Engineer: The target is a TnsA endonuclease N-terminal domain-containing protein from Shewanella, with this sequence: MEFDACFHHEYNDCIAVFGSQPEGFYYDFEGKRLPYTPDAIVHFIDGTVKFHEYKPYSKTFDPIFRAKFVAKKEAAQSLGADLILVTERQIRVNPILNNLKILHRYSGIYGLNTIQIELLKLIKRTGKISVNDVAITQSLSLGEARSYLYSLIHKGLIKTNLNQDDLTCNPSVWCIE

The starting minibinder is: MIRKLSKKEEKFLDELVKHPLKYVRKALKEVVKEFDHHHHHENFTPRERKRMIRAKLFDRLIN

Predicted complex (target, then binder):
């Protein structure tokens, strides 16, 4: 669960940086001062900080857990941050999660080759174009077209509808500007 | 597929969580402000901007 959440964080452009198991803090519960270490910390570009508690949805109904979570959230807020509860229902959503895992395959490729520079110009001229149409018009295999285009999406140079369109099918892409 | 983190990337994550929350927040705010001031005439995409800000934050936390 925590691992899958990292894909969402990496491709959320509002998030500057995230980390696992940050320094803990104390919260007050039933007259006791108790230690707590959140599962993750997320720093947003706008300065917002959110701690994450990852928990299976079925285990979030326990009244003691919920009462402790409210106290932990209040303690996080006193630090000027927030604490949010995150379940697999927010993390394991498809096609978005599978799409992000596909994009991550291109994370180690730096720079642009000549073909990708020409593809950026093509997309600017055309507006919105499908992967299949890129392959046909540029005389690329489907695998080549996907590799070049999904690297551009990973780099944030073009867009696609990651929430609704499956990258294993025939998504369309367009320029940011 | 999960990419193995480089030794530099592992060190960055370690440095991120070692610093007090207040220090990291201040450092990030300063980095964002400096980035936007220095680059306000440039057409960086949101992902380019976030990744450049992350890299600049890393440099600040290491030093």
């Amino acid at each position: 669960m925590e691992f899958d959440a990292c894909f969402h964080h990496e491709y959320n452009d509002c998030i500057a940086v995230f980390g696992s198991q940050p320094e803990g803090f104390y919260y007050d519960f039933e007259g006791k001062r108790l230690p707590y270490t959140p599962d993750a910390i997320v720093h947003f570009i706008d300065g917002t900080v959110k701690f994450h508690e990852y928990k299976p949805y079925s285990k979030t109904f326990d009244p003691i857990f919920r009462a402790k979570f409210v106290a932990k959230k209040e303690a996080a807020q006193s630090l000027g941050a927030d604490l949010i509860l995150v379940t697999e229902r927010q993390i394991r959503v498809n096609p978005i999660l599978n799409n992000l895992k596909i994009l991550h395959r291109y994370s180690g490729i730096y720079g642009l080759n000549t073909i990708q520079i020409e593809l950026l110009k093509l997309i600017k001229r055309t507006g919105k174009i499908s992967v299949n149409d890129v392959a046909i018009t540029q005389s690329l295999s489907l695998g080549e077209a996907r590799s070049y285009l999904y690297s551009l999406i990973h780099k944030g140079l073009i867009k696609t509808n990651l929430n609704q369109d499956d990258l294993t099918c025939n998504p369309s892409v367009w320029c940011i500007e | 597929m999960i990419r193995k983190l480089s030794k530099k990337e592992e060190k960055f994550l370690d440095e991120l969580v070692k610093h007090p929350l207040k220090y990291v927040r201040k450092a990030l705010k300063e980095v964002v402000k400096e980035f936007d001031h220095h680059h306000h005439h440039e057409n960086f995409t949101p992902r380019e901007r976030k990744r450049m800000i992350r890299a600049k934050l890393f440099d600040r936390l290491i030093n």

Analyst: Every structure and binding outcome here is a computed prediction, with no experiment behind it.

Engineer: What is the net effect on binding when the starting design is given Lys7Pro?

Analyst: No net effect is predicted, so the starting design remains the reference, the best so far. Binder position 7, in the first helix, makes no lasting contact with the target as lysine or proline. Proline usually disrupts helices, but it is probably tolerated this near the start of one.

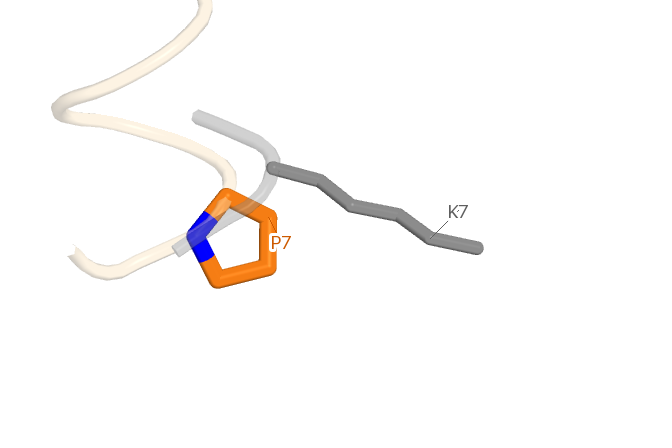
Lys7Pro, with the old side chain in gray and the new in orange; target residues, blue in these close-ups, are too distant to appear here. These views use one predicted model apiece and draw its polar contacts as dashes; only those that persist from model to model count as bonds in the text.

Engineer: How is binding affected by Arg25Tyr?

Analyst: Very negatively, in the prediction, and the edit is dropped. In the binder's second helix, Arg25 lies against target Val49 and hydrogen-bonds to the backbone of target Gly47 and Gly80. The mutant has no reliable docked position, so its contacts can't be read. A stiff aromatic ring plausibly cannot replace a flexible chain ending in hydrogen-bond donors.

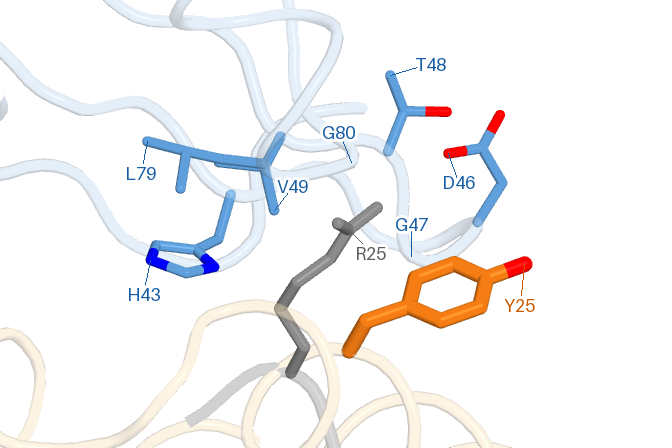
Arg25Tyr, with target residues including Gly47, Val49 and Gly80.

Engineer: After Leu21Lys, does the binder hold the target more or less avidly?

Analyst: Less avidly, the prediction suggests, so leucine stays. Binder Leu21, in the second helix, rests on target Val49, whereas lysine only grazes target Glu23. The binder shifts, picking up contacts such as its Lys4 with target Tyr110, but its Arg51 and Arg54 lose their salt bridges to target Glu10. A charge seems ill suited to this hydrophobic spot.

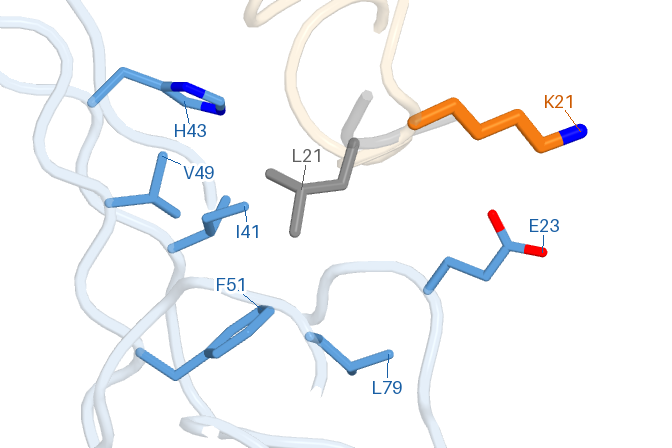
Leu21Lys, with target residues including Glu23, Val49 and Phe51.

Engineer: Characterise the binding outcome of Arg51Asp.

Analyst: Impaired binding is predicted, and the reference stands. Arg51, in the binder's third helix, forms a salt bridge with target Glu10 and a hydrogen bond to the backbone of target His154. Aspartate keeps neither, and binder Thr45 also loses hold of target Gly156. A short, negative side chain probably lacks the reach and may be repelled by Glu10.

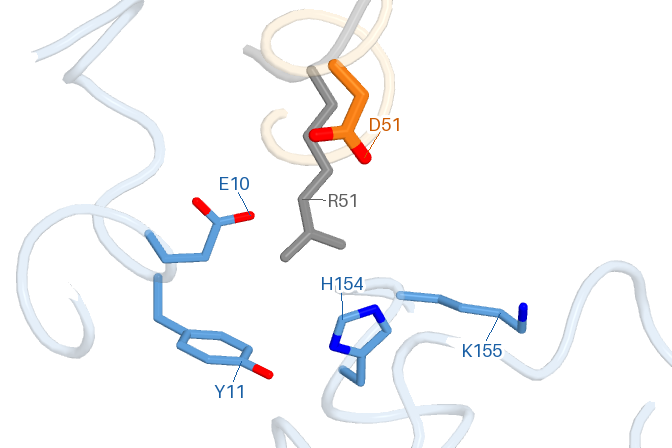
Arg51Asp, with target Glu10, Tyr11, His154 and Lys155.

Engineer: Would Arg25Asn be a step backward for this binder?

Analyst: Yes, predicted binding worsens sharply, so the edit is discarded. As with tyrosine, no dependable arrangement of the complex emerges. Asparagine can donate hydrogen bonds, but it is uncharged and likely too short to lie along target Val49 and reach the backbone of target Gly47 and Gly80 as arginine does.

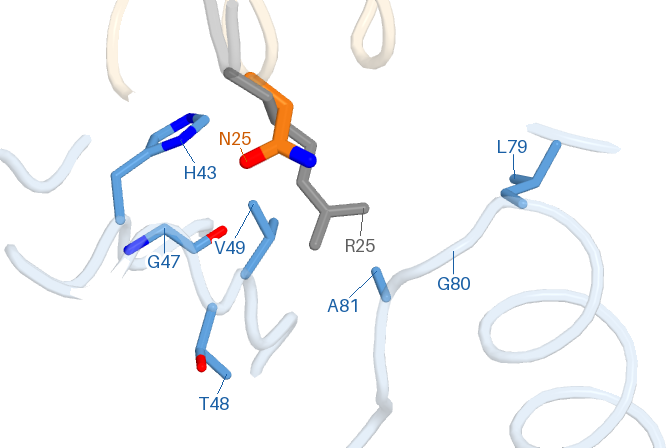
Arg25Asn, with target residues including Gly47, Val49 and Gly80.

Engineer: How does Pro46Lys alter the interaction between binder and target?

Analyst: It leaves the modelled interaction essentially unaltered, and proline stays. At the start of the binder's third helix, either residue sits against target Asp13. A lysine might be expected to pair with that acid, but no salt bridge appears.

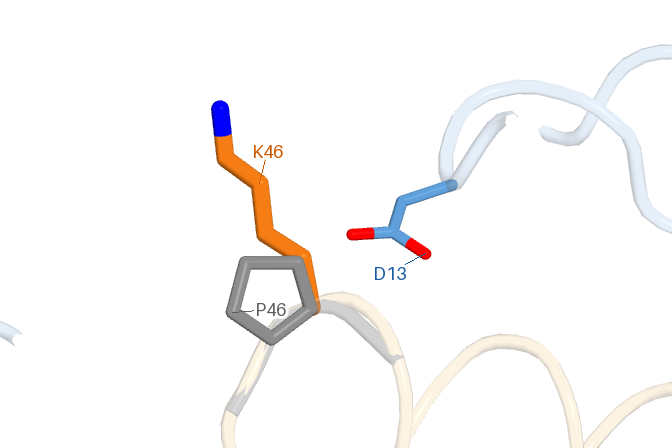
Pro46Lys, with target Asp13.

Engineer: What is the net effect of His19Leu?

Analyst: A net gain in predicted binding, and this mutant becomes the reference. His19, in the loop between the binder's first and second helices, only brushes target Glu23, and leucine makes no persistent contact at all. The contacts don't explain the gain; an effect on the loop's own shape is one possibility.

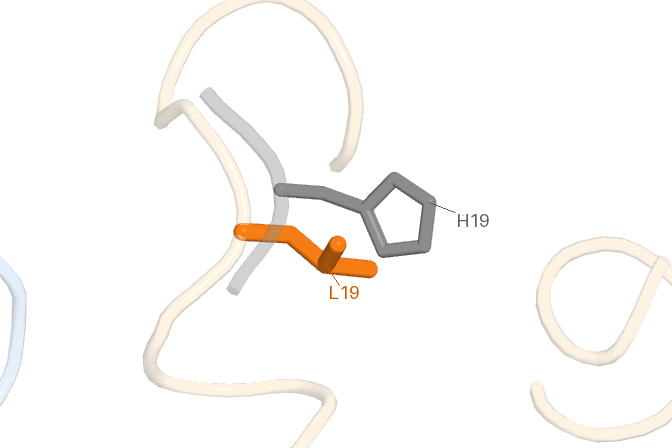
His19Leu, with no target residue near enough to be drawn.

Engineer: How does binding respond to Leu28Pro?

Analyst: Very badly, by prediction, so the His19Leu reference stands. Binder Leu28 nestles against target Ala16, while the mutant cannot be placed on the target with any certainty. Proline lacks the backbone hydrogen a helix needs, so within the second helix it probably distorts the binding surface as well as removing leucine's hydrophobic bulk.

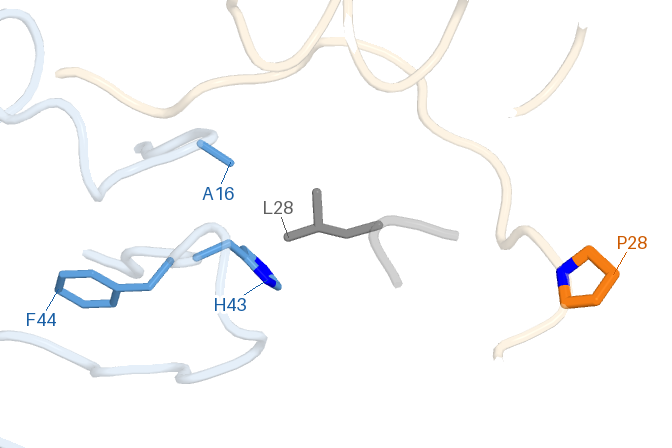
Leu28Pro, laid onto the earlier design's pose, with target Ala16, His43 and Phe44.

Engineer: Does Arg47Leu make the binder bind more or less avidly?

Analyst: Apparently neither; predicted binding looks unchanged, and arginine stays. In the binder's third helix, Arg47 makes a salt bridge with target Asp13, hydrogen-bonds to the backbone of target Tyr11 and Ile153, and touches target Lys155 and Gly156. Leucine simply leans on Tyr11 and Gly156. Perhaps that packing compensates, or the polar bonds add little because water competes for them.

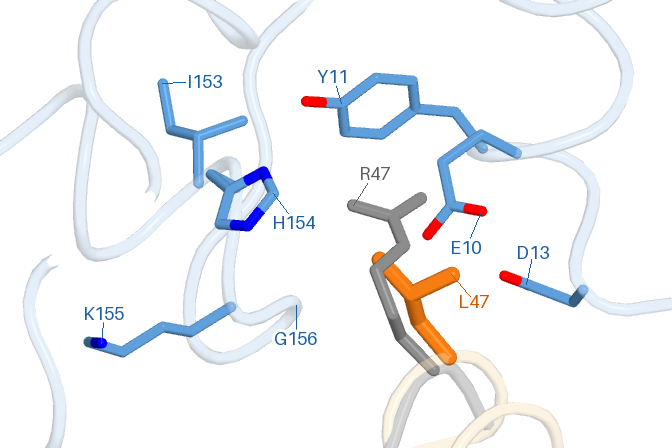
Arg47Leu, with target residues including Tyr11, Asp13, Ile153 and Gly156.

Engineer: How would you characterise Thr45Ser?

Analyst: Unchanged binding is predicted, so the edit isn't kept. Thr45, in the loop before the binder's third helix, hydrogen-bonds to the backbone of target Gly156 and fits against that residue and target Leu157 and Ile176. Serine, a methyl group smaller, keeps the hydrogen bond and gives up the packing, which therefore seems dispensable.

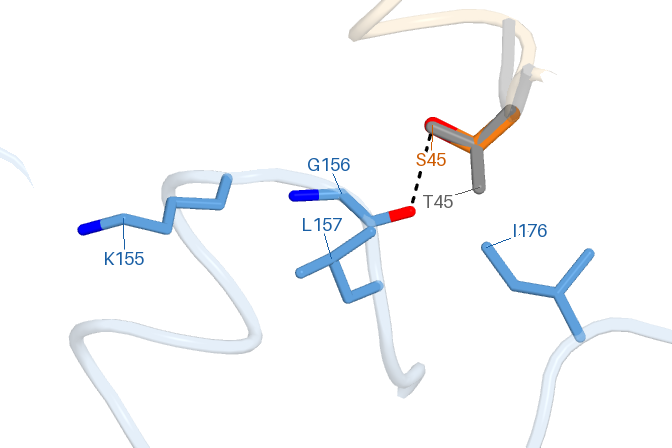
Thr45Ser, with target Lys155, Gly156, Leu157 and Ile176.

Engineer: Would Arg25Lys set the binder back?

Analyst: No, the prediction is more like standing still, and the reference keeps arginine. Lysine still lies along target Val49 and bonds to the backbone of target Gly80, though no longer to Gly47. Binder Leu21 also gains contact with target Leu79. Set beside tyrosine and asparagine, this suggests the site needs a long, flexible, positively charged side chain.

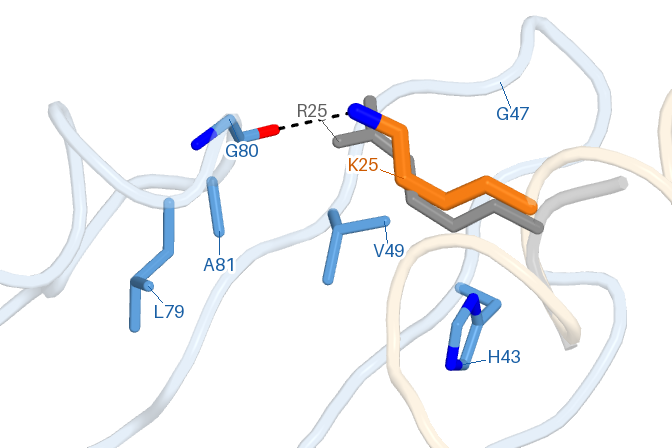
Arg25Lys, with target residues including Gly47, Val49, Leu79 and Gly80.

Engineer: State how Glu48Gln alters the interaction.

Analyst: The computed interaction is about the same, and glutamate remains. In the binder's third helix, both residues rest against target Leu157. Glutamine has nearly the same shape without the charge, so the negative charge appears unnecessary here.

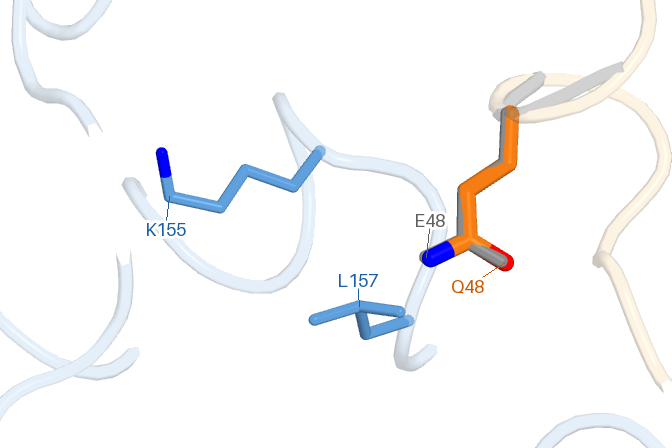
Glu48Gln, with target Lys155 and Leu157.

Engineer: What is the net effect when the reference takes Leu57Phe?

Analyst: A net loss in predicted binding, so leucine stays. Position 57, in the binder's third helix, meets target Val17 with either side chain, and the contacts alone don't account for the loss. The larger, flat ring may fit less comfortably where binder residues already crowd around that valine.

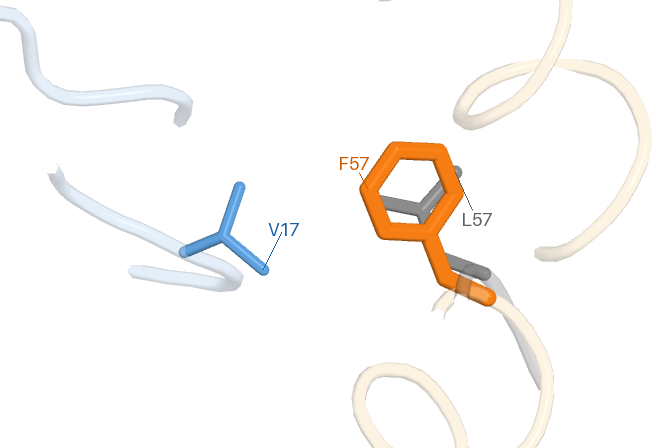
Leu57Phe, with target Val17.

Engineer: How is binding affected by Asp14Arg?

Analyst: Positively, in the prediction, and this mutant, which also carries His19Leu, becomes the reference. Asp14, in the binder's first helix, has no stable contact, whereas arginine reaches target Phe18. Binder Leu13 and Val17 now settle on target Val17 as binder Leu16 leaves it, and binder Lys18 meets target Gln21. Arginine's long chain and flat, charged tip suit aromatic neighbours, so the new contact and the reseated helix may both contribute.

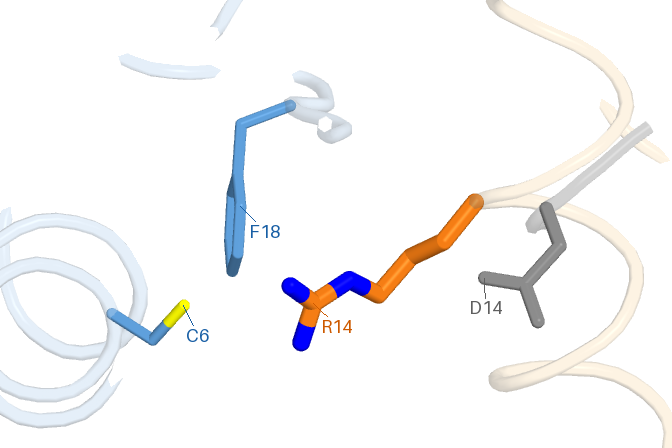
Asp14Arg, with target Cys6 and Phe18.

Engineer: After Val17Ala in the binder, is binding more or less avid?

Analyst: Less avid, it seems from the prediction, and valine is retained. This first-helix valine presses against the target's own Val17. Alanine instead touches target Pro22 and forms a backbone-to-backbone hydrogen bond with target Glu23, while binder Arg14 loses target Phe18. Valine's branched bulk probably holds the helix in its more favorable position.

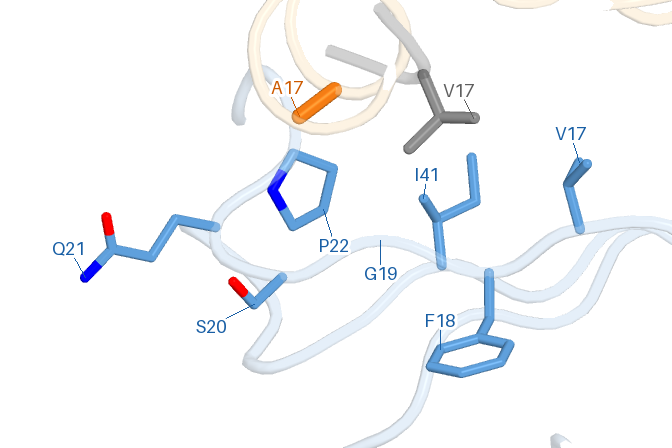
Binder Val17Ala, with target residues including Val17, Phe18 and Pro22.

Engineer: Characterise the outcome of Lys18Arg.

Analyst: Predicted binding is much the same, so lysine stays. At the end of the binder's first helix, both residues contact target Gln21, and arginine adds a hydrogen bond to the backbone of target Ser20. Meanwhile binder Arg47 loses a bond to the backbone of target His154, and binder Arg54 leaves target Val17. The gains and losses may cancel.

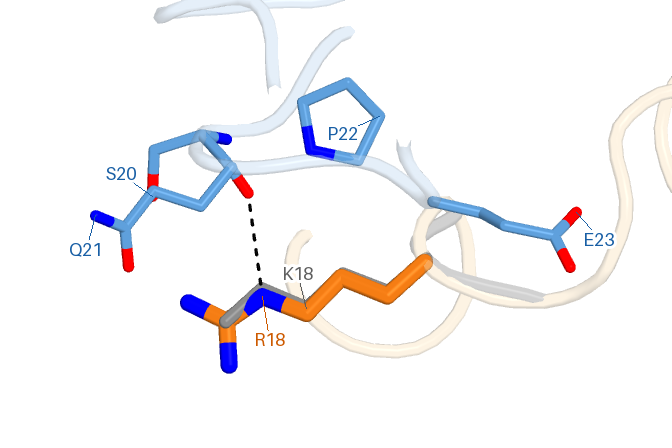
Lys18Arg, with target Ser20, Gln21, Pro22 and Glu23.

Engineer: Would Glu48Leu be a step backward?

Analyst: Yes, binding is predicted to worsen, and the edit is dropped. In the current reference, binder Glu48 only skims target Lys155 and Leu157, and leucine finds no lasting contact. So little contact hardly explains the loss. Since glutamine was tolerated earlier, this position may prefer a polar side chain that is comfortable in water.

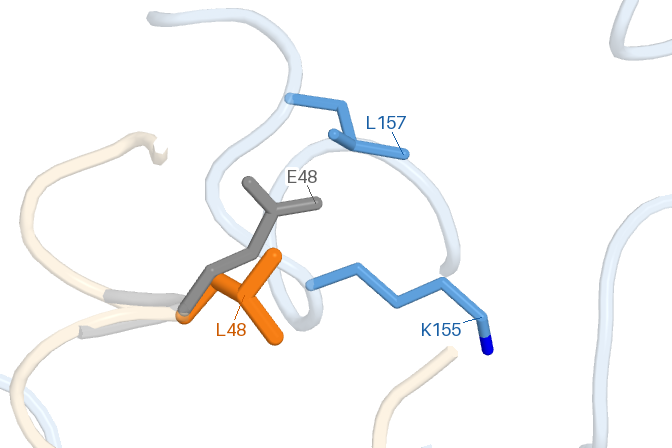
Glu48Leu, with target Lys155 and Leu157.

Engineer: Which design comes out best overall?

Analyst: The one carrying His19Leu and Asp14Arg, predicted to bind far better than the start, with a confidently modelled interface: MIRKLSKKEEKFLRELVKLPLKYVRKALKEVVKEFDHHHHHENFTPRERKRMIRAKLFDRLIN

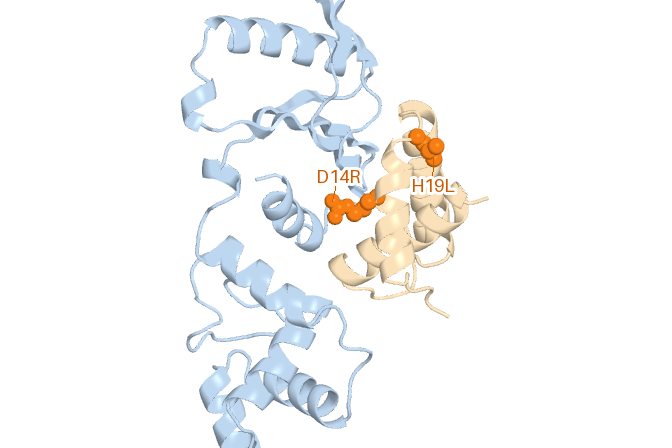
The final complex, with the target in pale blue, the binder in pale orange and the side chains changed from the start as orange spheres.

Engineer: What does this target want from a binder?

Analyst: The predictions favor well-fitted hydrophobic side chains along its strands: binder Val17 and Leu57 on target Val17, binder Leu21 on target Val49, and binder Leu28 on target Ala16. They also favor leucine over histidine at binder loop position 19, for unclear reasons.

Around that core they favor long, positive side chains. Binder position 25 needs arginine or lysine to reach the target backbone at Gly80, binder Arg14 lies against target Phe18, and binder Arg51 pairs with target Glu10. Binder Arg54 shares that acid and Lys50 bonds to the nearby target backbone, though neither is tested by an edit. Binder positions 7, 18, 45, 46 and 47 tolerate the replacements tried, even the richly connected Arg47.

The predictions argue against alanine at binder position 17, lysine at 21, tyrosine or asparagine at 25, proline at 28, an acid at 51 and an aromatic ring at 57, and they favor keeping position 48 polar.